# Side-chain substitutions in a minibinder against a KOW domain-containing protein

The target was a KOW domain-containing protein.

Target sequence: MIHLVYCDNTGKKGERVLDKIVNGKKTMVVRGAAGRKIPHSRVFKNERLYFMEKGSSRIAATALVKQVENYVKLTEEEITSTLESNQSKLALSEKQKKRWHKKCLCLVEFEQVEEITPLAFDHQGNMDDWLILEKIEDVVVGTSIPYNYDKSKFPK

Starting binder sequence: GELMKKKEKLKKKLEKFLKEAGLNIEVIVLTDEEEEKEEVEDLFKEFLKSIKEFKKTGKPPKFVYVPYYDDDVDDMIKEFINFMKAIFNINQ

Every structure and every verdict on binding below came from computational prediction rather than measurement.

## 1. Asp75 to Val

Changing Asp75 to Val in the binder's helix 4 was predicted to weaken binding greatly relative to the starting design, which remained the reference. The aspartate had formed a salt bridge with target Lys95, whereas the variant could not be placed reliably on the target. Valine offers no polar group and suits helices poorly, and either may have contributed.

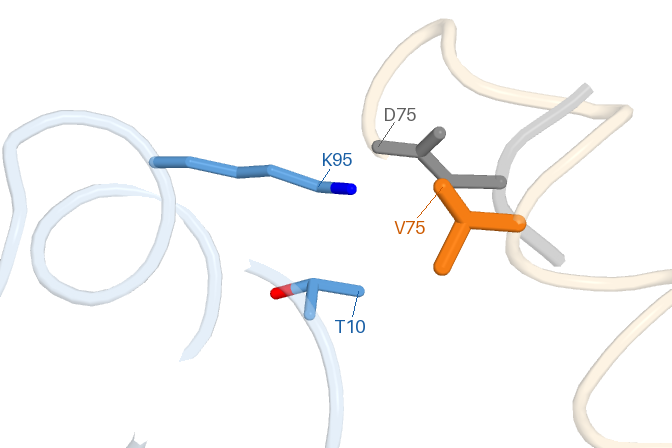
Asp75 to Val, overlaid on the earlier pose, with the old side chain gray, the new one orange, and target Thr10 and Lys95 blue. In every panel, a dashed line is a polar contact in that particular model; the text counts only contacts that most of the models share.

## 2. Ile87 to Leu

Ile87 to Leu, also in helix 4, left predicted binding about the same and was not kept. Both isomers lay against target His123 and Gly125, suggesting that the exact branching mattered little. Nearby, binder Met84 lost contact with target Met127.

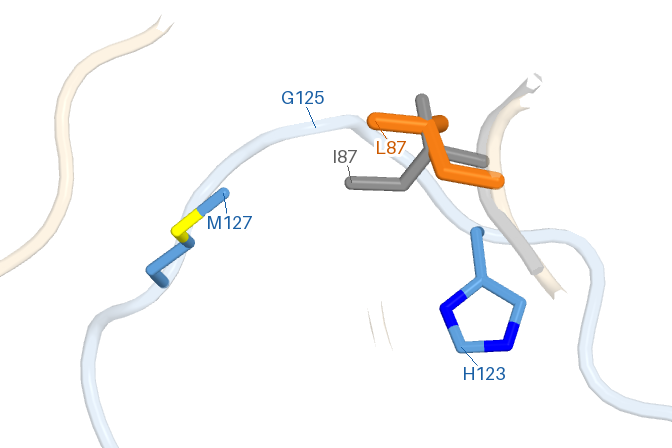
Ile87 to Leu, with target His123, Gly125 and Met127.

## 3. Phe83 to Arg

With Phe83 changed to Arg in helix 4, the design was more likely to bind, by the model, and became the reference. Phenylalanine had touched target Tyr6, Lys54, His123 and Met127. Arginine still rested on Tyr6 and Met127, and added a hydrogen bond to the Met127 backbone and a salt bridge with target Asp129.

Arginine's long stem can pack while its charged tip reaches polar partners. That apparently outweighed its closeness to the positive Lys54 and the loss of salt bridges from binder Asp70 and Glu79 to target Lys95 and Lys54, respectively.

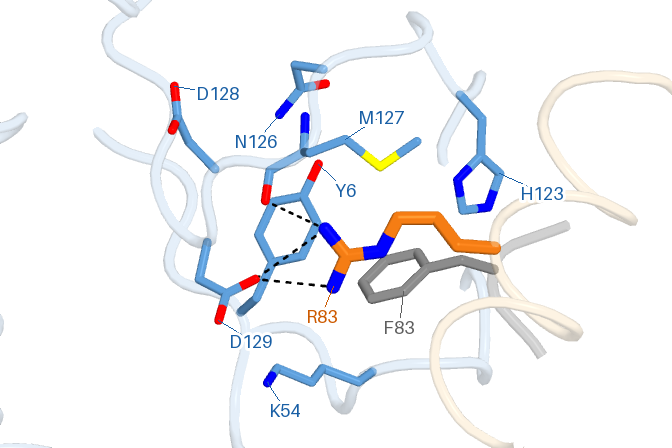
Phe83 to Arg, with target residues including Tyr6, Lys54, Met127 and Asp129.

## 4. Glu38 to Ser

Glu38 to Ser, in helix 3, was predicted to weaken binding and was dropped. Either side chain only grazed target Lys156, and binder Tyr65 and Tyr69 even gained hydrogen bonds to the target. The contacts did not explain the decline, although serine's lower helix propensity was a possible cause.

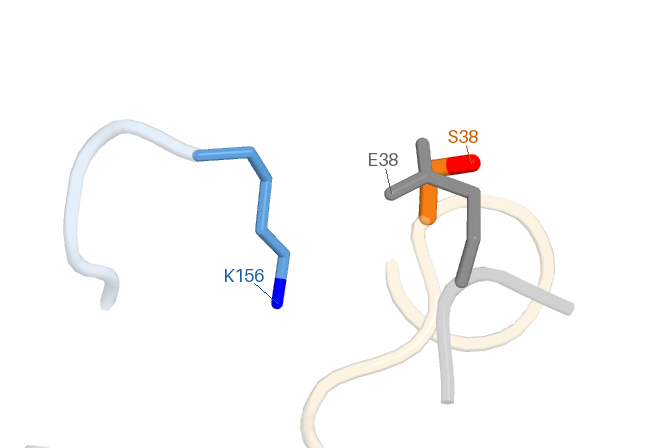
Glu38 to Ser, with target Lys156.

## 5. Glu35 to Gln

In helix 2, Glu35 to Gln made the design less likely to bind, by the model, so the reference stood. A salt bridge with target Lys37 became a hydrogen bond to the same residue. Since glutamine is similar in size but neutral, the negative charge seemed to matter, and new backbone hydrogen bonds elsewhere did not make up the difference.

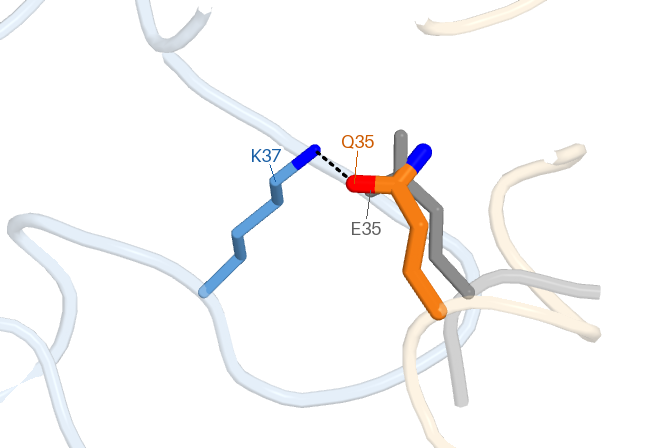
Glu35 to Gln, with target Lys37.

## 6. Leu48 to Phe

Leu48 to Phe, in helix 3, was predicted to strengthen binding and joined Arg83 in the reference. Leucine had rested on target Tyr149, while phenylalanine also reached target Gly125 and Asn126. The broad ring probably covered this loop surface more fully. Binder Asp70 also recovered its salt bridge with target Lys95.

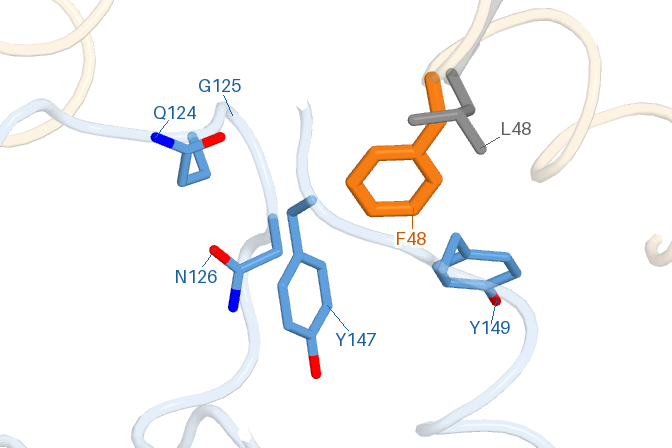
Leu48 to Phe, with target residues including Gly125, Asn126 and Tyr149.

## 7. Glu79 to Asp

Shortening Glu79 to Asp in helix 4 made no clear difference to predicted binding, and glutamate stayed. Both acids formed a salt bridge with target Lys54 in this comparison, so the shorter reach appeared sufficient. Aspartate also avoided a close approach to the negative target Asp129, without evident benefit.

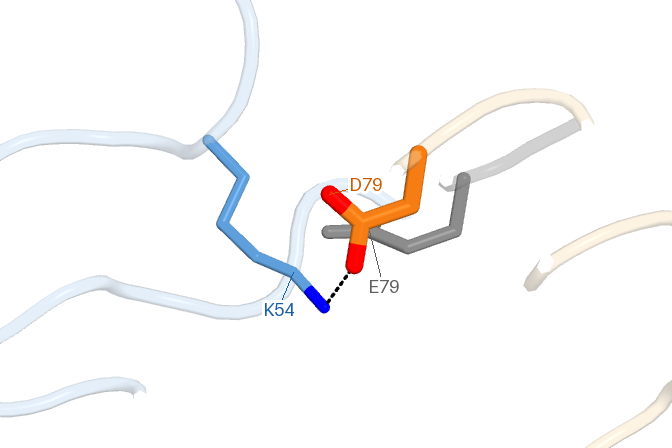
Glu79 to Asp, with target Lys54.

## 8. Tyr69 to Gln

The loop substitution Tyr69 to Gln left the design far less likely to bind, by the model, and was discarded. Glutamine touched target Arg99 as tyrosine had, but binder Phe47 lost contact with target Gly125, and binder Asp70 lost its salt bridge with target Lys95. An aromatic ring can lie favorably against arginine's flat, charged group, so the surviving contact may have been a poorer one.

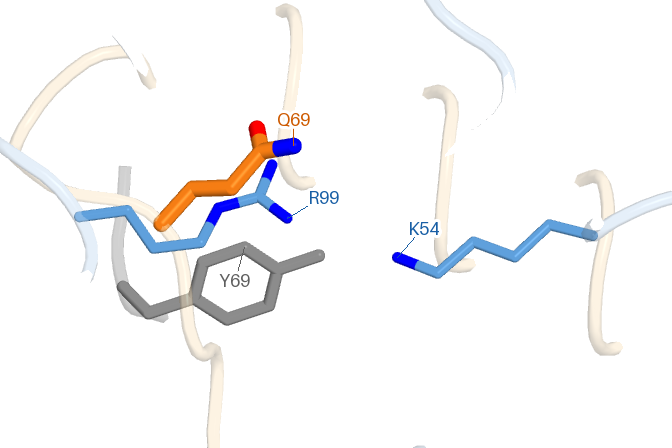
Tyr69 to Gln, with target Lys54 and Arg99.

## 9. Ile87 to Leu

Ile87 to Leu, now made alongside Arg83 and Phe48, left predicted binding essentially unchanged, and isoleucine was retained. In this reference isoleucine touched target Gly125, and leucine extended that contact to target His123. Binder Arg83 also gained hydrogen bonds to the backbone of target Met127 and Asp128. Extra contacts alone thus did not ensure a better prediction.

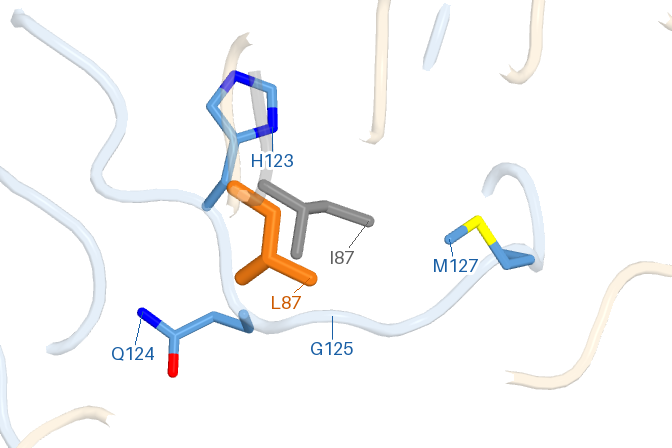
Ile87 to Leu, with target His123, Gln124, Gly125 and Met127.

## 10. Asp72 to Val

Asp72 to Val, in a binder loop, was predicted to weaken binding sharply and was not adopted. The aspartate had only brushed target Lys95, yet the variant had no dependable bound arrangement. So slight a contact did not explain the result. Aspartate may have supported the loop's shape or supplied useful charge near the lysine.

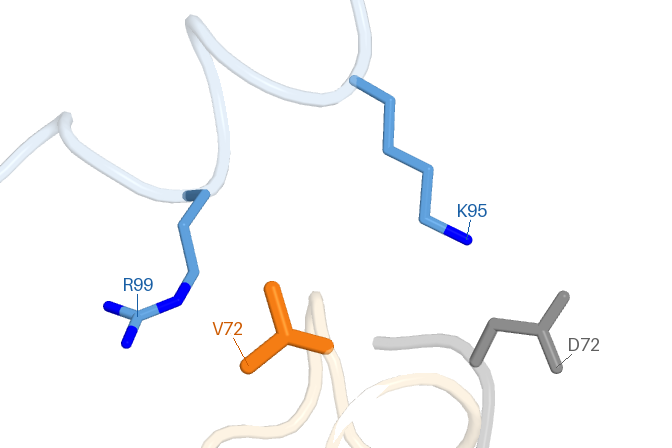
Asp72 to Val, overlaid on the earlier pose, with target Lys95 and Arg99.

## 11. Asp32 to Pro

By the model, Asp32 to Pro in helix 2 made binding much less likely, and the reference was unchanged. Aspartate had lain against target Ala33 and Ala34 and paired with target Lys102. Proline merely skimmed target Lys156, and the binder shifted, separating its Pro67 from target Met127. Proline lacks both the charge and a backbone amide hydrogen, so lost pairing and helix distortion were both plausible causes.

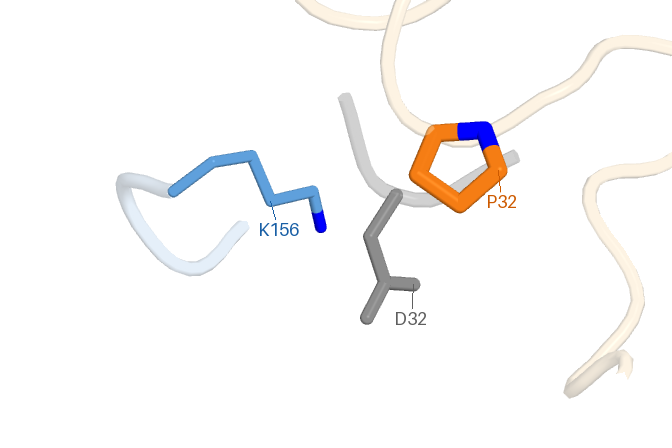
Asp32 to Pro, with the old binder overlaid on the new pose and target Lys156 drawn.

## 12. Lys52 to Met

After Lys52 to Met in helix 3, the design was about as likely to bind, by the model, and lysine stayed. Both residues leaned on target Pro146, suggesting that this contact relied on a long, flexible chain more than on charge.

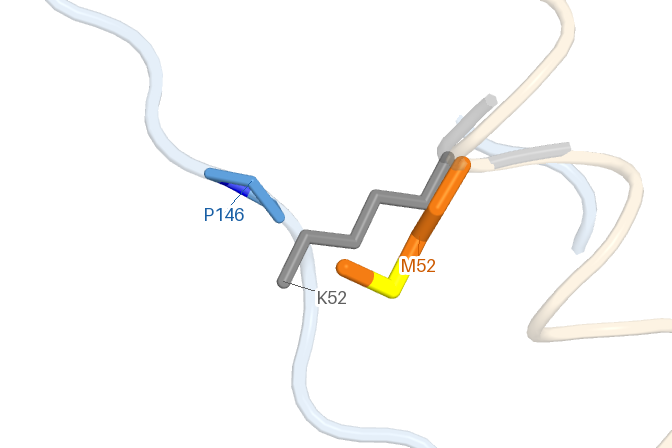
Lys52 to Met, with target Pro146.

## 13. Glu35 to Lys

The charge reversal Glu35 to Lys, in helix 2, was predicted to weaken binding and was set aside. Glutamate had paired with target Lys37 while sitting near the negative target Asp128, and lysine paired with Asp128 instead. Binder Asp32 switched from target Lys102 to Lys37, and binder Asp70 lost its bridge to target Lys95. Together with the glutamine variant, this suggested that an acid suited position 35.

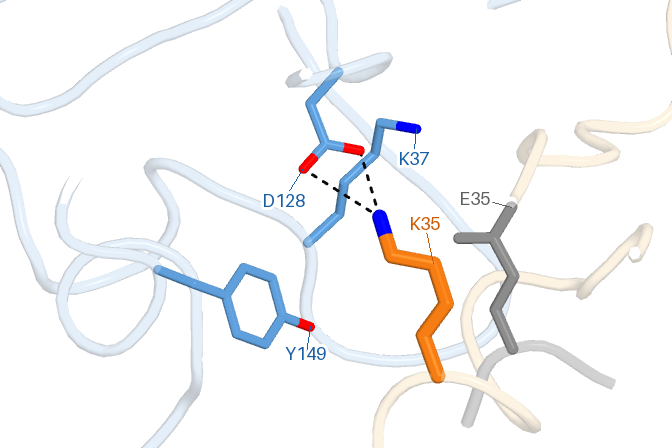
Glu35 to Lys, with target Lys37, Asp128 and Tyr149.

## 14. Phe44 to Lys

Phe44 to Lys, in helix 3, made the design more likely to bind, by the model, and was carried into the reference. Lysine lay against target Tyr149, as phenylalanine had. Binder Glu41 gained a hydrogen bond to that tyrosine, and binder Phe48 reached target Tyr147. The slimmer, flexible chain may have let its neighbors settle more closely while preserving its own contact.

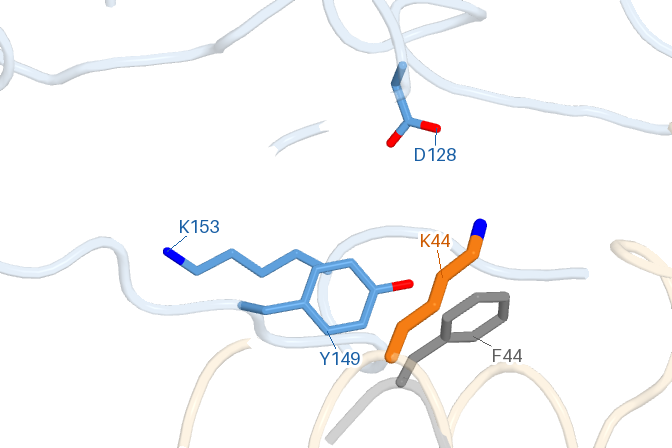
Phe44 to Lys, with target Asp128, Tyr149 and Lys153.

## 15. Ile87 to Arg

Changing Ile87 to Arg in helix 4 was predicted to weaken binding greatly, so isoleucine remained. Arginine kept the contact with target Gly125, touched Gln124, formed a salt bridge with Asp122 and hydrogen-bonded to the His123 backbone. However, binder Phe48 came away from Gly125, and binder Glu41 lost its hydrogen bond to target Tyr149. A long, charged group may have disturbed a site where either compact hydrophobic residue had fitted.

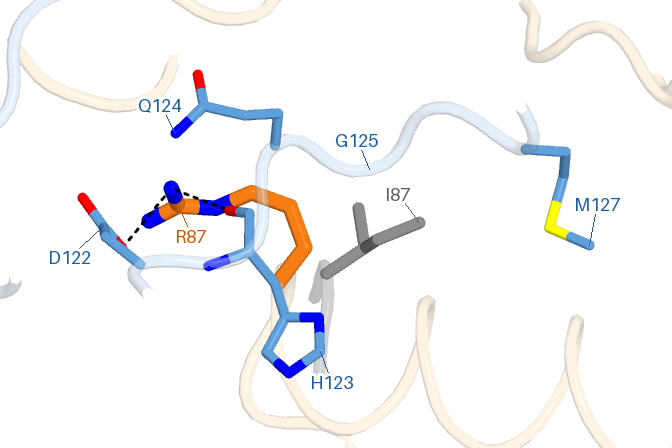
Ile87 to Arg, with target residues including Asp122, His123, Gln124 and Gly125.

## 16. Glu36 to His

Predicted binding held roughly steady with Glu36 to His in helix 2, which was not kept. Histidine preserved both the packing against target Gly35 and the hydrogen bond to its backbone, though the binder's backbone bond to target Lys156 disappeared. The position appeared not to require a negative charge.

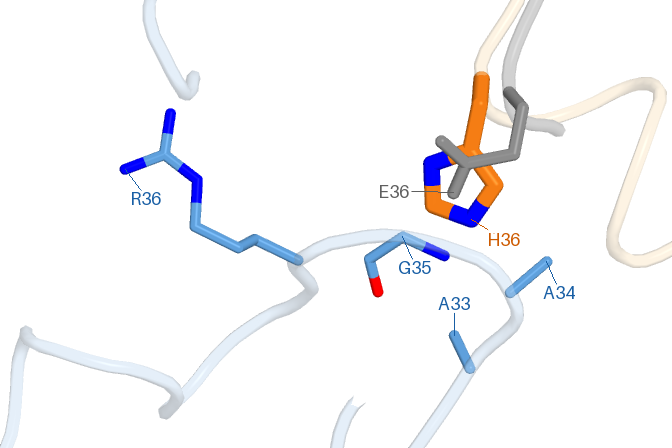
Glu36 to His, with target Ala33, Ala34, Gly35 and Arg36.

## 17. Asp42 to Asn

Asp42 to Asn, in helix 3, was predicted neither to strengthen nor to weaken binding appreciably, and the reference stood. Neither residue made lasting contact with the target, which probably explained why removing the charge mattered so little.

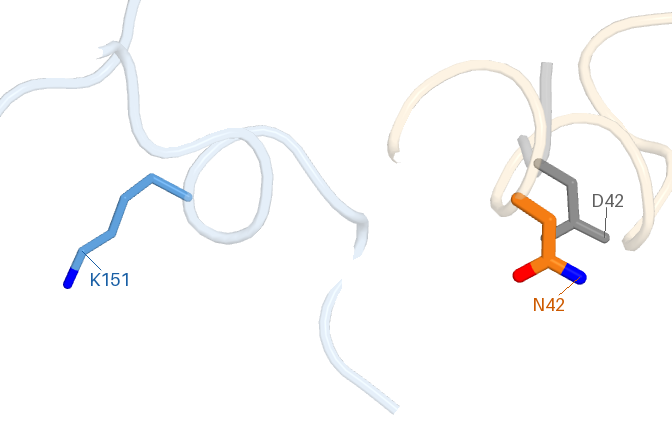
Asp42 to Asn, with target Lys151.

## 18. Asp75 to Tyr

Asp75 to Tyr, in helix 4, left the design about equally likely to bind, by the model, and was not adopted. Tyrosine gave up the salt bridge with target Lys95 but hydrogen-bonded to target Asp8 and Asn9 and rested on Thr10. Binder Asp72 took over the pairing with Lys95. This compensation may explain why tyrosine was tolerated where valine, tested in an earlier background, was not.

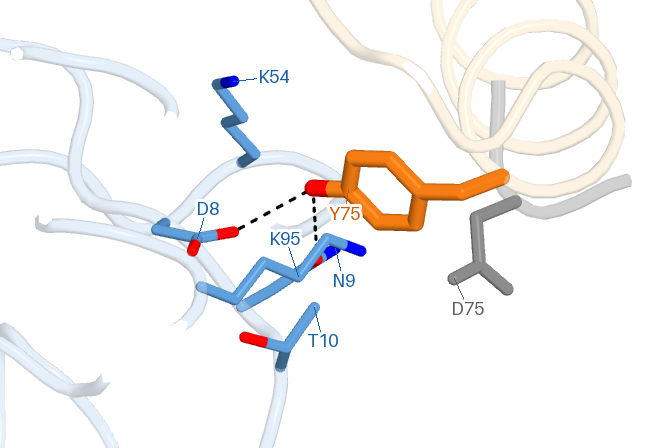
Asp75 to Tyr, with target residues including Asp8, Asn9, Thr10 and Lys95.

## The final design and what the predictions favored

The best design was variant 14, which combined Phe83 to Arg, Leu48 to Phe and Phe44 to Lys. By the model, it was far more likely to bind than the start, and its interface was predicted with confidence.

Final binder sequence: GELMKKKEKLKKKLEKFLKEAGLNIEVIVLTDEEEEKEEVEDLKKEFFKSIKEFKKTGKPPKFVYVPYYDDDVDDMIKEFINRMKAIFNINQ

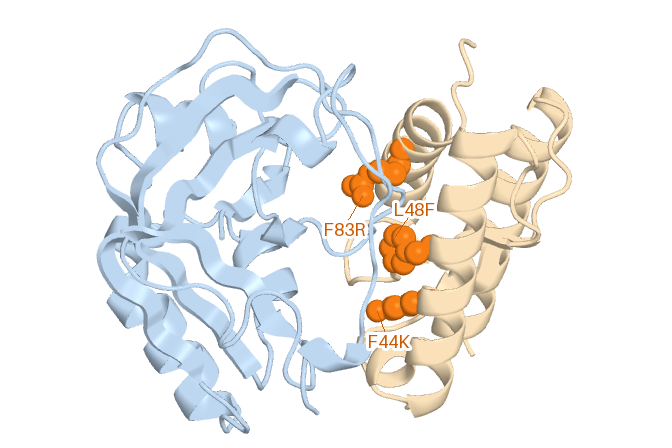
The final complex, with the target pale blue, the binder pale orange and side chains that differ from the start as orange spheres.

Along the target loop from Asp122 to Asp129 and around target Tyr149, the predictions favored close packing supported by polar contacts. On the binder, this meant arginine at 83 to reach target Asp129, an aromatic ring at 48, lysine over phenylalanine at 44, and a compact hydrophobic residue at 87. Binder Tyr65, Pro67 and Phe80 also lay against target Met127, but were never varied.

Toward the target's basic residues, the predictions favored binder acids at 32 and 35, facing Lys102 and Lys37, and tyrosine at 69 against Arg99. Near target Lys95, position 75 accepted aspartate or tyrosine. Binder positions 36, 42, 52 and 79 tolerated the substitutions tried.

The predictions argued against proline at 32, glutamine at 69, valine at 72 or 75, arginine at 87, and giving up the acid at 35. They also favored keeping binder Glu38 and Asp72, even though both made only marginal contact with the target.